# An antibody Fv against Catenibacterium single-stranded DNA-binding protein

Target sequence: MYNQVFLVGRLAQMPDYEIINNYRKDALIHIMVYRPFDEVKGCRDYDLVPIILWRGLAEMINDTCHVGSVIAVKGRLNDLEDKPDYQGYRVMSVRAESFEVLDEKLKELQKPLTM

Starting Fv: VH: EVKLQESGPSLVKPSQTLSLTCSVTGDSIMRHSWSWIRQFPGNRLEYMGFVISDEVNDYNPSLKSRISITRDTSKNQYYLDLNSVTTEDTAVYYCANLNLGYWGQGTTVTVSS VL: DIELTQSPATLSVTPGNSVSISCRASQSLRFAEDSYLLFWYQQKSHESPRLLIKYSKNLKSGIPSRFSGSGSGTDFTLSINSVETEDLAVYFCQQGRKAPYTFGGGTKLEIK

Structure prediction before any mutation:
Amino acid sequence: MYNQVFLVGRLAQMPDYEIINNYRKDALIHIMVYRPFDEVKGCRDYDLVPIILWRGLAEMINDTCHVGSVIAVKGRLNDLEDKPDYQGYRVMSVRAESFEVLDEKLKELQKPLTM
Amino acid sequence: EVKLQESGPSLVKPSQTLSLTCSVTGDSIMRHSWSWIRQFPGNRLEYMGFVISDEVNDYNPSLKSRISITRDTSKNQYYLDLNSVTTEDTAVYYCANLNLGYWGQGTTVTVSS
Amino acid sequence: DIELTQSPATLSVTPGNSVSISCRASQSLRFAEDSYLLFWYQQKSHESPRLLIKYSKNLKSGIPSRFSGSGSGTDFTLSINSVETEDLAVYFCQQGRKAPYTFGGGTKLEIK
């Protein structure tokens, strides 16, 4: 069975530990993913993609990222269990399996040569 | 404890640029996305936009041609510039983090001749 | 844009009684199973908004337990059990599901 999503984008929010600690075992973040070309005027040129993180990944993001960090996310598309979807649409979410912080690599490549 | 404080002029003339500063203490500005929200007479709240990096932001499409939100991580501040203001831009302006519910005290800006 | 319609616009209550405030969204606010990007704020006169409820039902730390949130999909409710005089304020719902984020028109709670 194949179900994989790969996204590269900028972290738009950090995980909310009040929610993880008190209410749910997972956290929500968004990443901002730029579209590959300009769309019609007045439209956004990016998508704010919601990503669901279980606690371990949320801790890793909190420890290694900041808002604006460029991250690569590997995950899965899962349906949201909205059984009474009359219109046949299902709301899908991305559940993260892993991520990689790309900022540090970009900083190293962009540094001027030093003596 | 994270605290936000707006600063800038309280009176701006029509056609000028409204420029506001939000100073953040208690945490690094790099830990959160930072928004500007305004409240018109009559209580209506309007999301204006947020900033997440030096070059990356989200703007309300209704303001897109006139708004710029930027940040300076070395000063732990972020900024609003709203160009070509009219009397309809008279409002209380808040800096905020909507995800965690941090809000400044708000600053009243009147656009008048 | 996702529109949020609050009702009633004004609500008068005697202290000790309970009230409910409705917020209806023009689109579903669901982002996960039983999770909705709907937030409730309280704004007292001459103050900034104060976050009460996250994700439709999760009470923010430090908020009195007499406040609660419920609802699903497009229909949400803020409830205040045993209203106190300090609860005099305007209450707003806010959606975080789709930018531009939007607010309800507010509900003014008056204390008799």

The site on this single-stranded DNA-binding protein was mostly strands and loops, mixing nonpolar side chains (L28, M32, L48, V67) with charged ones (R10, D16, E18, R44). Binder residues carry H: or L: for the heavy or light chain, target residues have no prefix, and numbering is sequential along each chain. Every structure was modelled, and every statement about binding rests on a computed assessment of the interface, not a measurement.

## CDR-H2 and its neighbours

The first variant was H:Y59T/L:Y55W. H:Y59 had grazed R44 and Y46, while L:Y55 lay against I19 and L28. Predicted binding was far weaker, and no reliable pose emerged. Tryptophan may have been too bulky, though either swap could have been responsible.

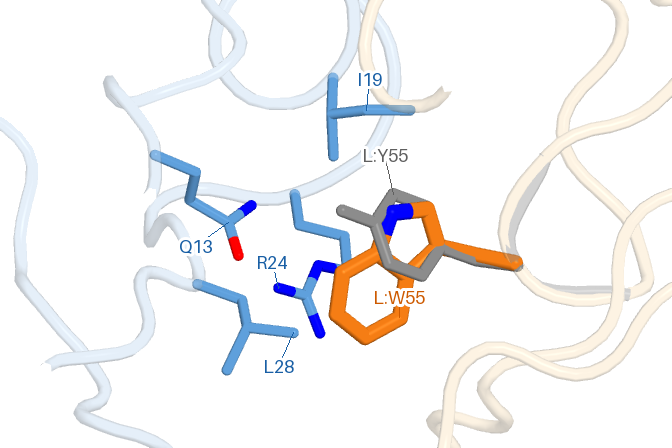
L:Y55W overlaid on the earlier pose near Q13, I19, R24 and L28, with the old side chain gray, the new one orange and target residues blue. These views use one predicted model apiece and draw its polar contacts as dashes; the discussion ignores those that don't recur across predictions.

H:S33P/H:D58K changed a serine hydrogen-bonded to the A12 backbone and an aspartate that bonded to Y46 and formed a salt bridge with R44. It ranked far lower, with its placement uncertain. Proline cannot donate a hydrogen bond, and lysine probably repelled R44.

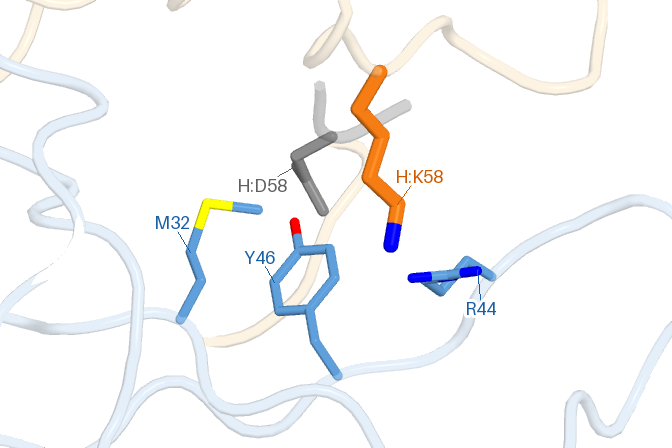
H:D58K with M32, R44 and Y46.

In H:E55D/H:V56T, the glutamate had no lasting target contact, and the valine rested on R10, M32 and Y34. Predicted affinity rose, making this the running best. H:T56 kept those neighbours and hydrogen-bonded to R10, while H:D55 stayed free and the H:D58 salt bridge disappeared. A valine-shaped residue with a hydroxyl plausibly suited this partly polar patch.

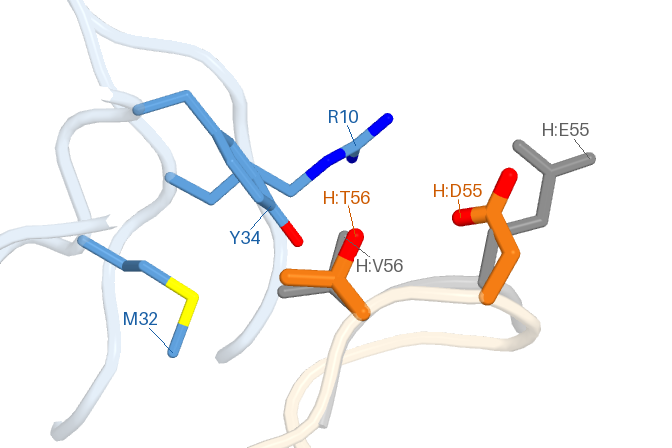
H:V56T/H:E55D with R10, M32 and Y34.

## The first CDR loops and adjoining contacts

H:R31S/L:R30L removed two arginines. H:R31 had hydrogen-bonded to the N62 side chain and backbone, and L:R30 to the L80 backbone while touching K83 and Y86. The predicted effect was strongly negative, leaving no trustworthy pose. Serine probably lacked the reach, and leucine's side chain cannot hydrogen-bond.

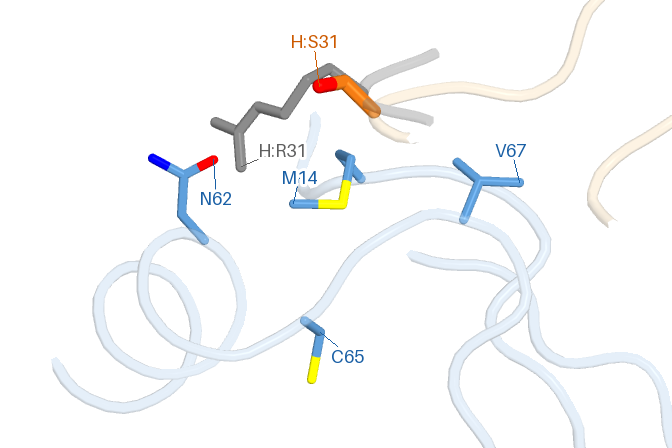
H:R31S overlaid on the earlier pose near M14, N62, C65 and V67.

Next came H:M30T/H:N57A. The methionine had leaned on H66 and bonded backbone to backbone with V67, and the asparagine had brushed M32 and Y46. The variant ranked higher and became the running best. Both positions kept their contacts, but H:I52 and H:R71 gained hydrogen bonds to the G68 and V67 backbones, while H:T56 left R10. The smaller side chains may have let the heavy chain settle differently.

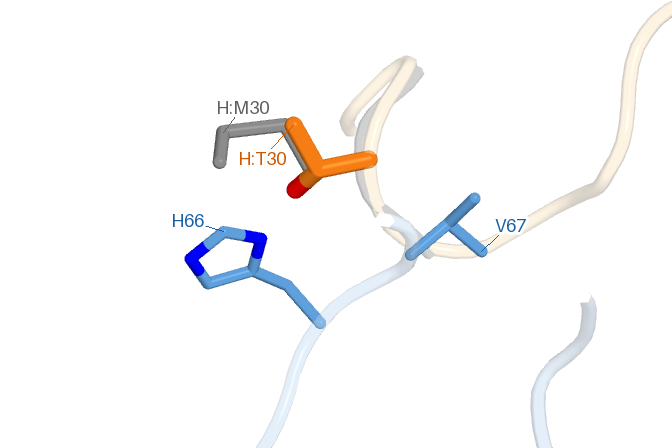
H:M30T with H66 and V67.

L:R30F/L:Y55F replaced the arginine bonded to the L80 backbone and a tyrosine that now hydrogen-bonded to D16 and touched E18 and L28. Predicted affinity fell sharply, and the complex could not be modelled reliably. Both swaps removed side-chain hydrogen-bond donors, a likely cost.

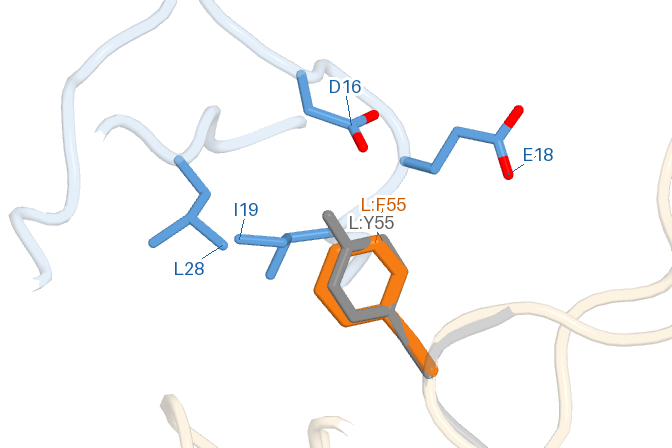
L:Y55F overlaid on the earlier pose near D16, E18, I19 and L28.

H:V51P/L:R30K altered the same arginine and a valine marginally in contact with V67. The ranking was about level, so the running best stayed. L:K30 kept the L80 bond and added a salt bridge with E81, suggesting that another long cation could serve here. H:P51 remained peripheral, and contacts with Q13, L48 and I52 were lost elsewhere.

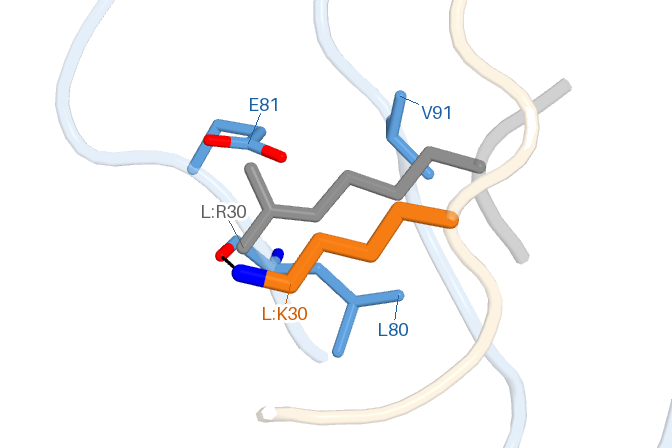
L:R30K with L80, E81 and V91.

## The acidic edge and the nonpolar centre

L:Y55M/L:N58H changed the tyrosine bonded to D16 and an asparagine bonded to the E18 backbone. Predicted binding was much weaker, with no dependable pose. Methionine offered neither ring nor hydroxyl, and histidine may not have matched asparagine's geometry.

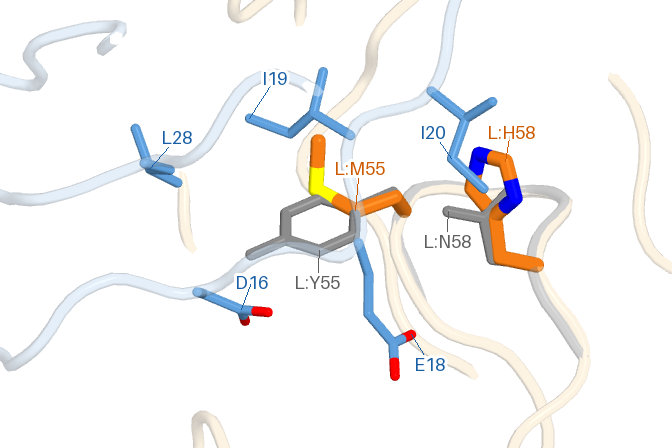
L:Y55M/L:N58H overlaid on the earlier pose near D16, E18, I19, I20 and L28.

Before H:F50I/L:E33R, the phenylalanine sat against A12 and L48, and the glutamate only skimmed L80. This variant ranked far lower and was not placed convincingly. Isoleucine may have fitted the ring's space poorly, although the charge reversal could also have mattered.

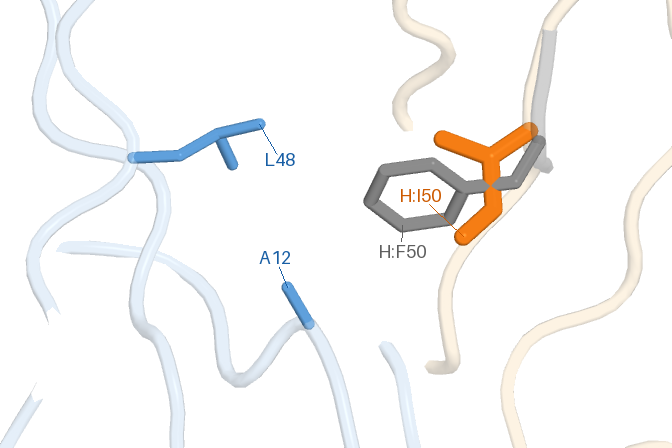
H:F50I overlaid on the earlier pose near A12 and L48.

H:H32W/L:Y101F involved residues only lightly touching V67 and L48, respectively. The predicted effect was negative. H:W32 reached M14, L:F101 had no steady partner, and despite some new contacts elsewhere, H:R31 and H:R71 lost bonds to the target backbone. The larger ring may have displaced neighbouring H:R31.

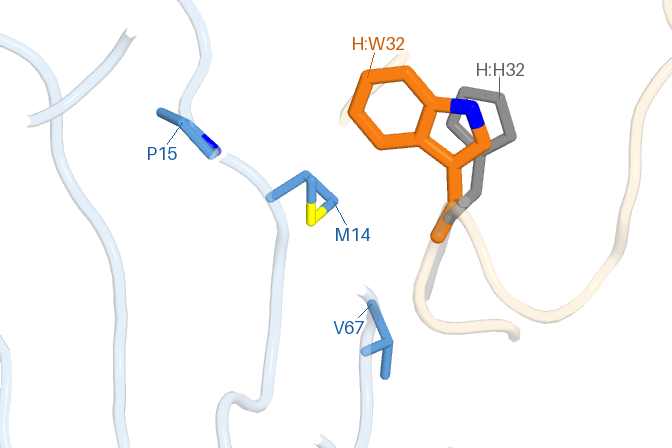
H:H32W with M14, P15 and V67.

H:I52Y/L:K54Y put tyrosines in place of an isoleucine nestled among R10, A12 and M32 and a framework lysine salt-bridged to D16 and E18. Predicted affinity dropped steeply, leaving the pose unresolved. Crowding at the first position and lost charge pairing at the second were both plausible causes.

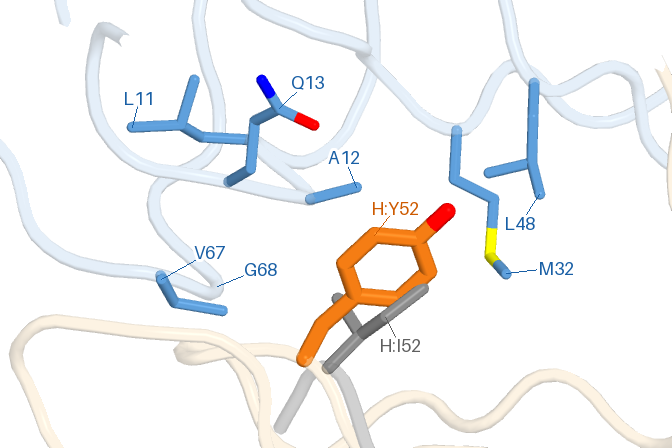
H:I52Y overlaid on the earlier pose near A12, M32, V67 and G68.

H:S33T/L:Y101V revisited the serine bonded to A12 and the tyrosine grazing L48. It ranked lower. H:T33 kept the bond and L:V101 made no lasting contact, while nearby packing shifted and H:I52 lost its G68 bond. The added methyl may have nudged CDR-H2, but both variants lacking L:Y101 had ranked lower, so that loss was also suspect.

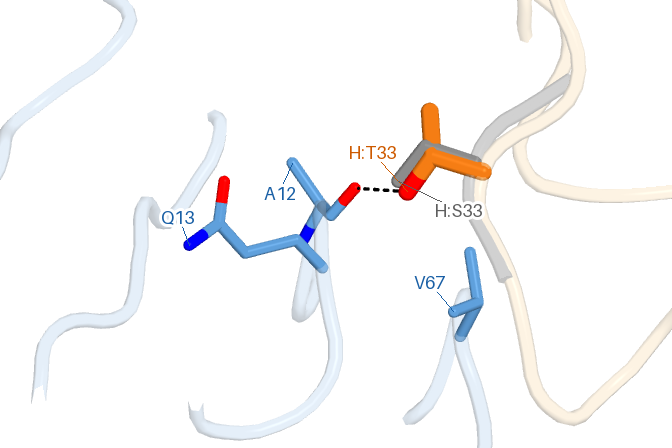
H:S33T with A12, Q13 and V67.

## Backbone bonds and CDR-H2 packing

H:R31F/L:N58V replaced the arginine bonded to N62 and C65 and the asparagine bonded to E18. Predicted binding weakened greatly, and no credible pose was found. Neither new side chain could hydrogen-bond to the target backbone, which may explain the result.

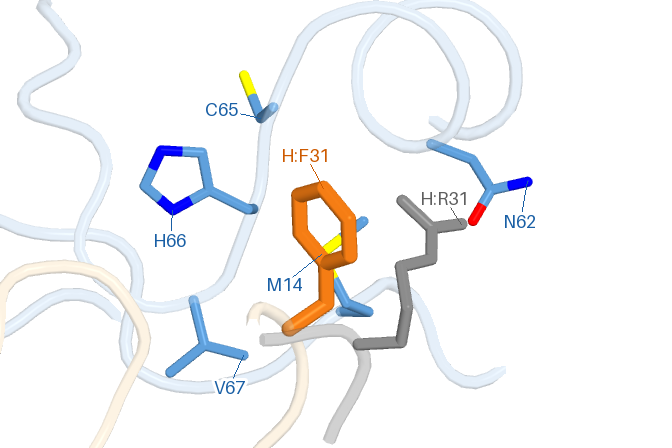
H:R31F overlaid on the earlier pose near M14, N62, C65 and V67.

With H:F50W/L:R30H, the swaps fell on the ring against A12 and L48 and the arginine against L80 and V91. The variant ranked far lower, without a reliable model. Tryptophan may have been too large, and histidine is shorter than arginine or lysine and usually uncharged.

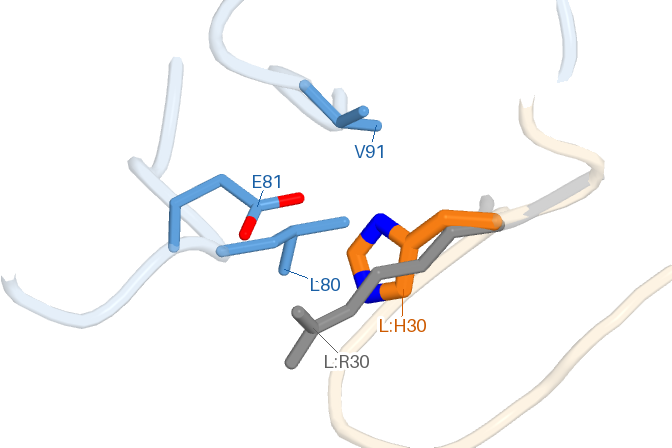
L:R30H overlaid on the earlier pose near L80, E81 and V91.

H:I52L/L:K54R made conservative swaps at the isoleucine beside A12 and M32 and the lysine between D16 and E18. The predicted effect was strongly negative, and the placement was uncertain. Hydrophobicity and charge were preserved, so exact shape probably mattered at one or both positions.

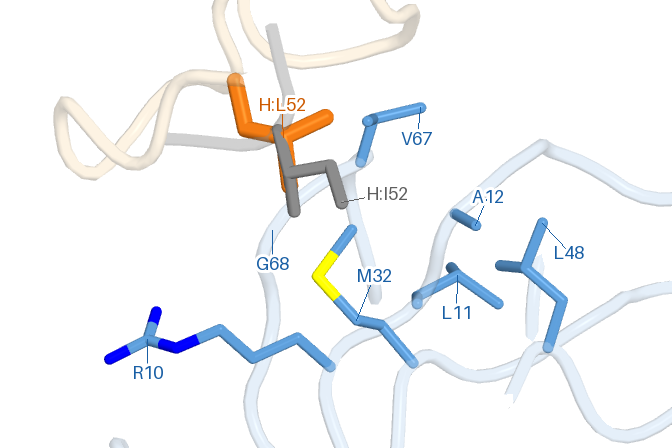
H:I52L with R10, A12, M32, V67 and G68.

H:I52Q/L:Y55H changed that isoleucine again, along with the tyrosine spanning D16, E18 and L28. Predicted affinity fell a long way, and the pose was doubtful. Glutamine brought polarity to a largely nonpolar spot, and histidine may have fallen short of D16.

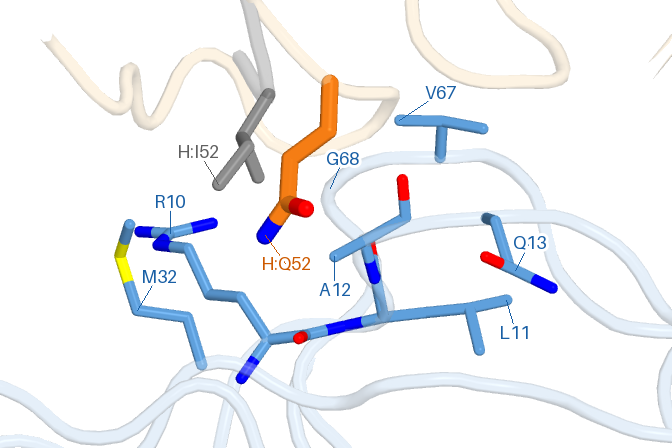
H:I52Q overlaid on the earlier pose near R10, A12, M32 and V67.

## The light-chain rim

L:S28E/L:G96S enlarged residues that had just brushed V91 and H30, respectively. Predicted binding was essentially unchanged, and the running best stood. L:E28 lay against Y86 and V91, and L:S96 stayed marginal. Lost contacts of L:A32 with I52 and L:Y55 with L28 may have offset any gain.

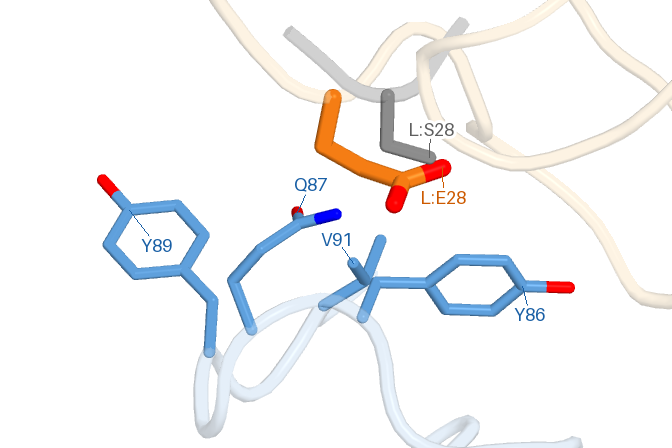
L:S28E with Y86, Q87, Y89 and V91.

L:S35N/L:A99L enlarged residues in faint contact with I19 and L48, respectively. Predicted binding was stronger, and the variant became the running best. L:N35 touched I20 and hydrogen-bonded to its backbone, while L:L99 packed against R44 and L48 and bonded to R44 through its own backbone. H:T56 regained its R10 bond, H:S33 lost its A12 bond, and H:F50 shifted onto M32. Both longer side chains probably filled open space, though their contributions were not separated.

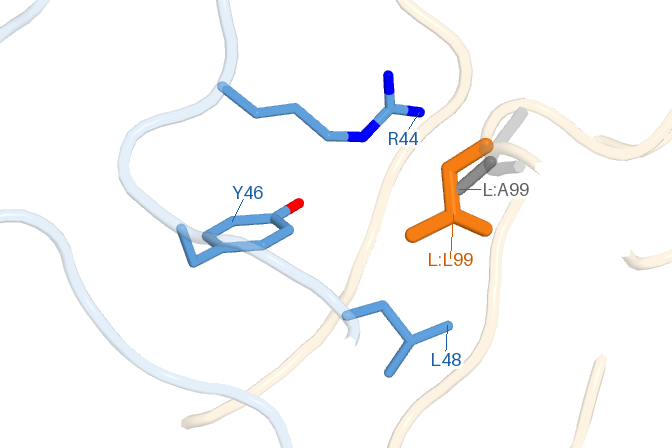
L:A99L with R44, Y46 and L48.

## The whole interface

The overall best carried H:M30T/H:E55D/H:V56T/H:N57A/L:S35N/L:A99L. It ranked far higher than the start, and its predicted interface was moderately confident.

Final Fv: VH: EVKLQESGPSLVKPSQTLSLTCSVTGDSITRHSWSWIRQFPGNRLEYMGFVISDDTADYNPSLKSRISITRDTSKNQYYLDLNSVTTEDTAVYYCANLNLGYWGQGTTVTVSS VL: DIELTQSPATLSVTPGNSVSISCRASQSLRFAEDNYLLFWYQQKSHESPRLLIKYSKNLKSGIPSRFSGSGSGTDFTLSINSVETEDLAVYFCQQGRKLPYTFGGGTKLEIK

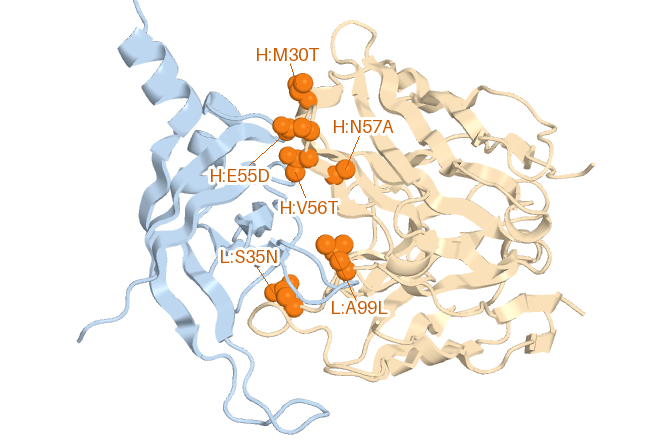
The final complex, with the target pale blue, the binder pale orange and side chains differing from the start as orange spheres.

Because swaps always came in pairs, preferences at single positions remain inferences. The predictions favored closely fitted nonpolar side chains, H:F50 and H:I52, over A12, M32 and V67. Around them, they favored H:R31 reaching the N62 backbone, arginine or lysine at L:30 beside L80, and H:D58 facing R44 and Y46. The acidic edge at D16 and E18 suited L:K54 for charge pairing and L:Y55 and L:N58 for hydrogen bonds.

The predicted gains came with modest changes around these anchors, including threonines at H:30 and H:56, asparagine at L:35 beside I20, and leucine at L:99 against R44 and L48. The predictions argued against putting positive charge opposite R44, removing donors that reach the target backbone, or reshaping H:F50, H:I52, L:K54 and L:Y55, even with similar residues.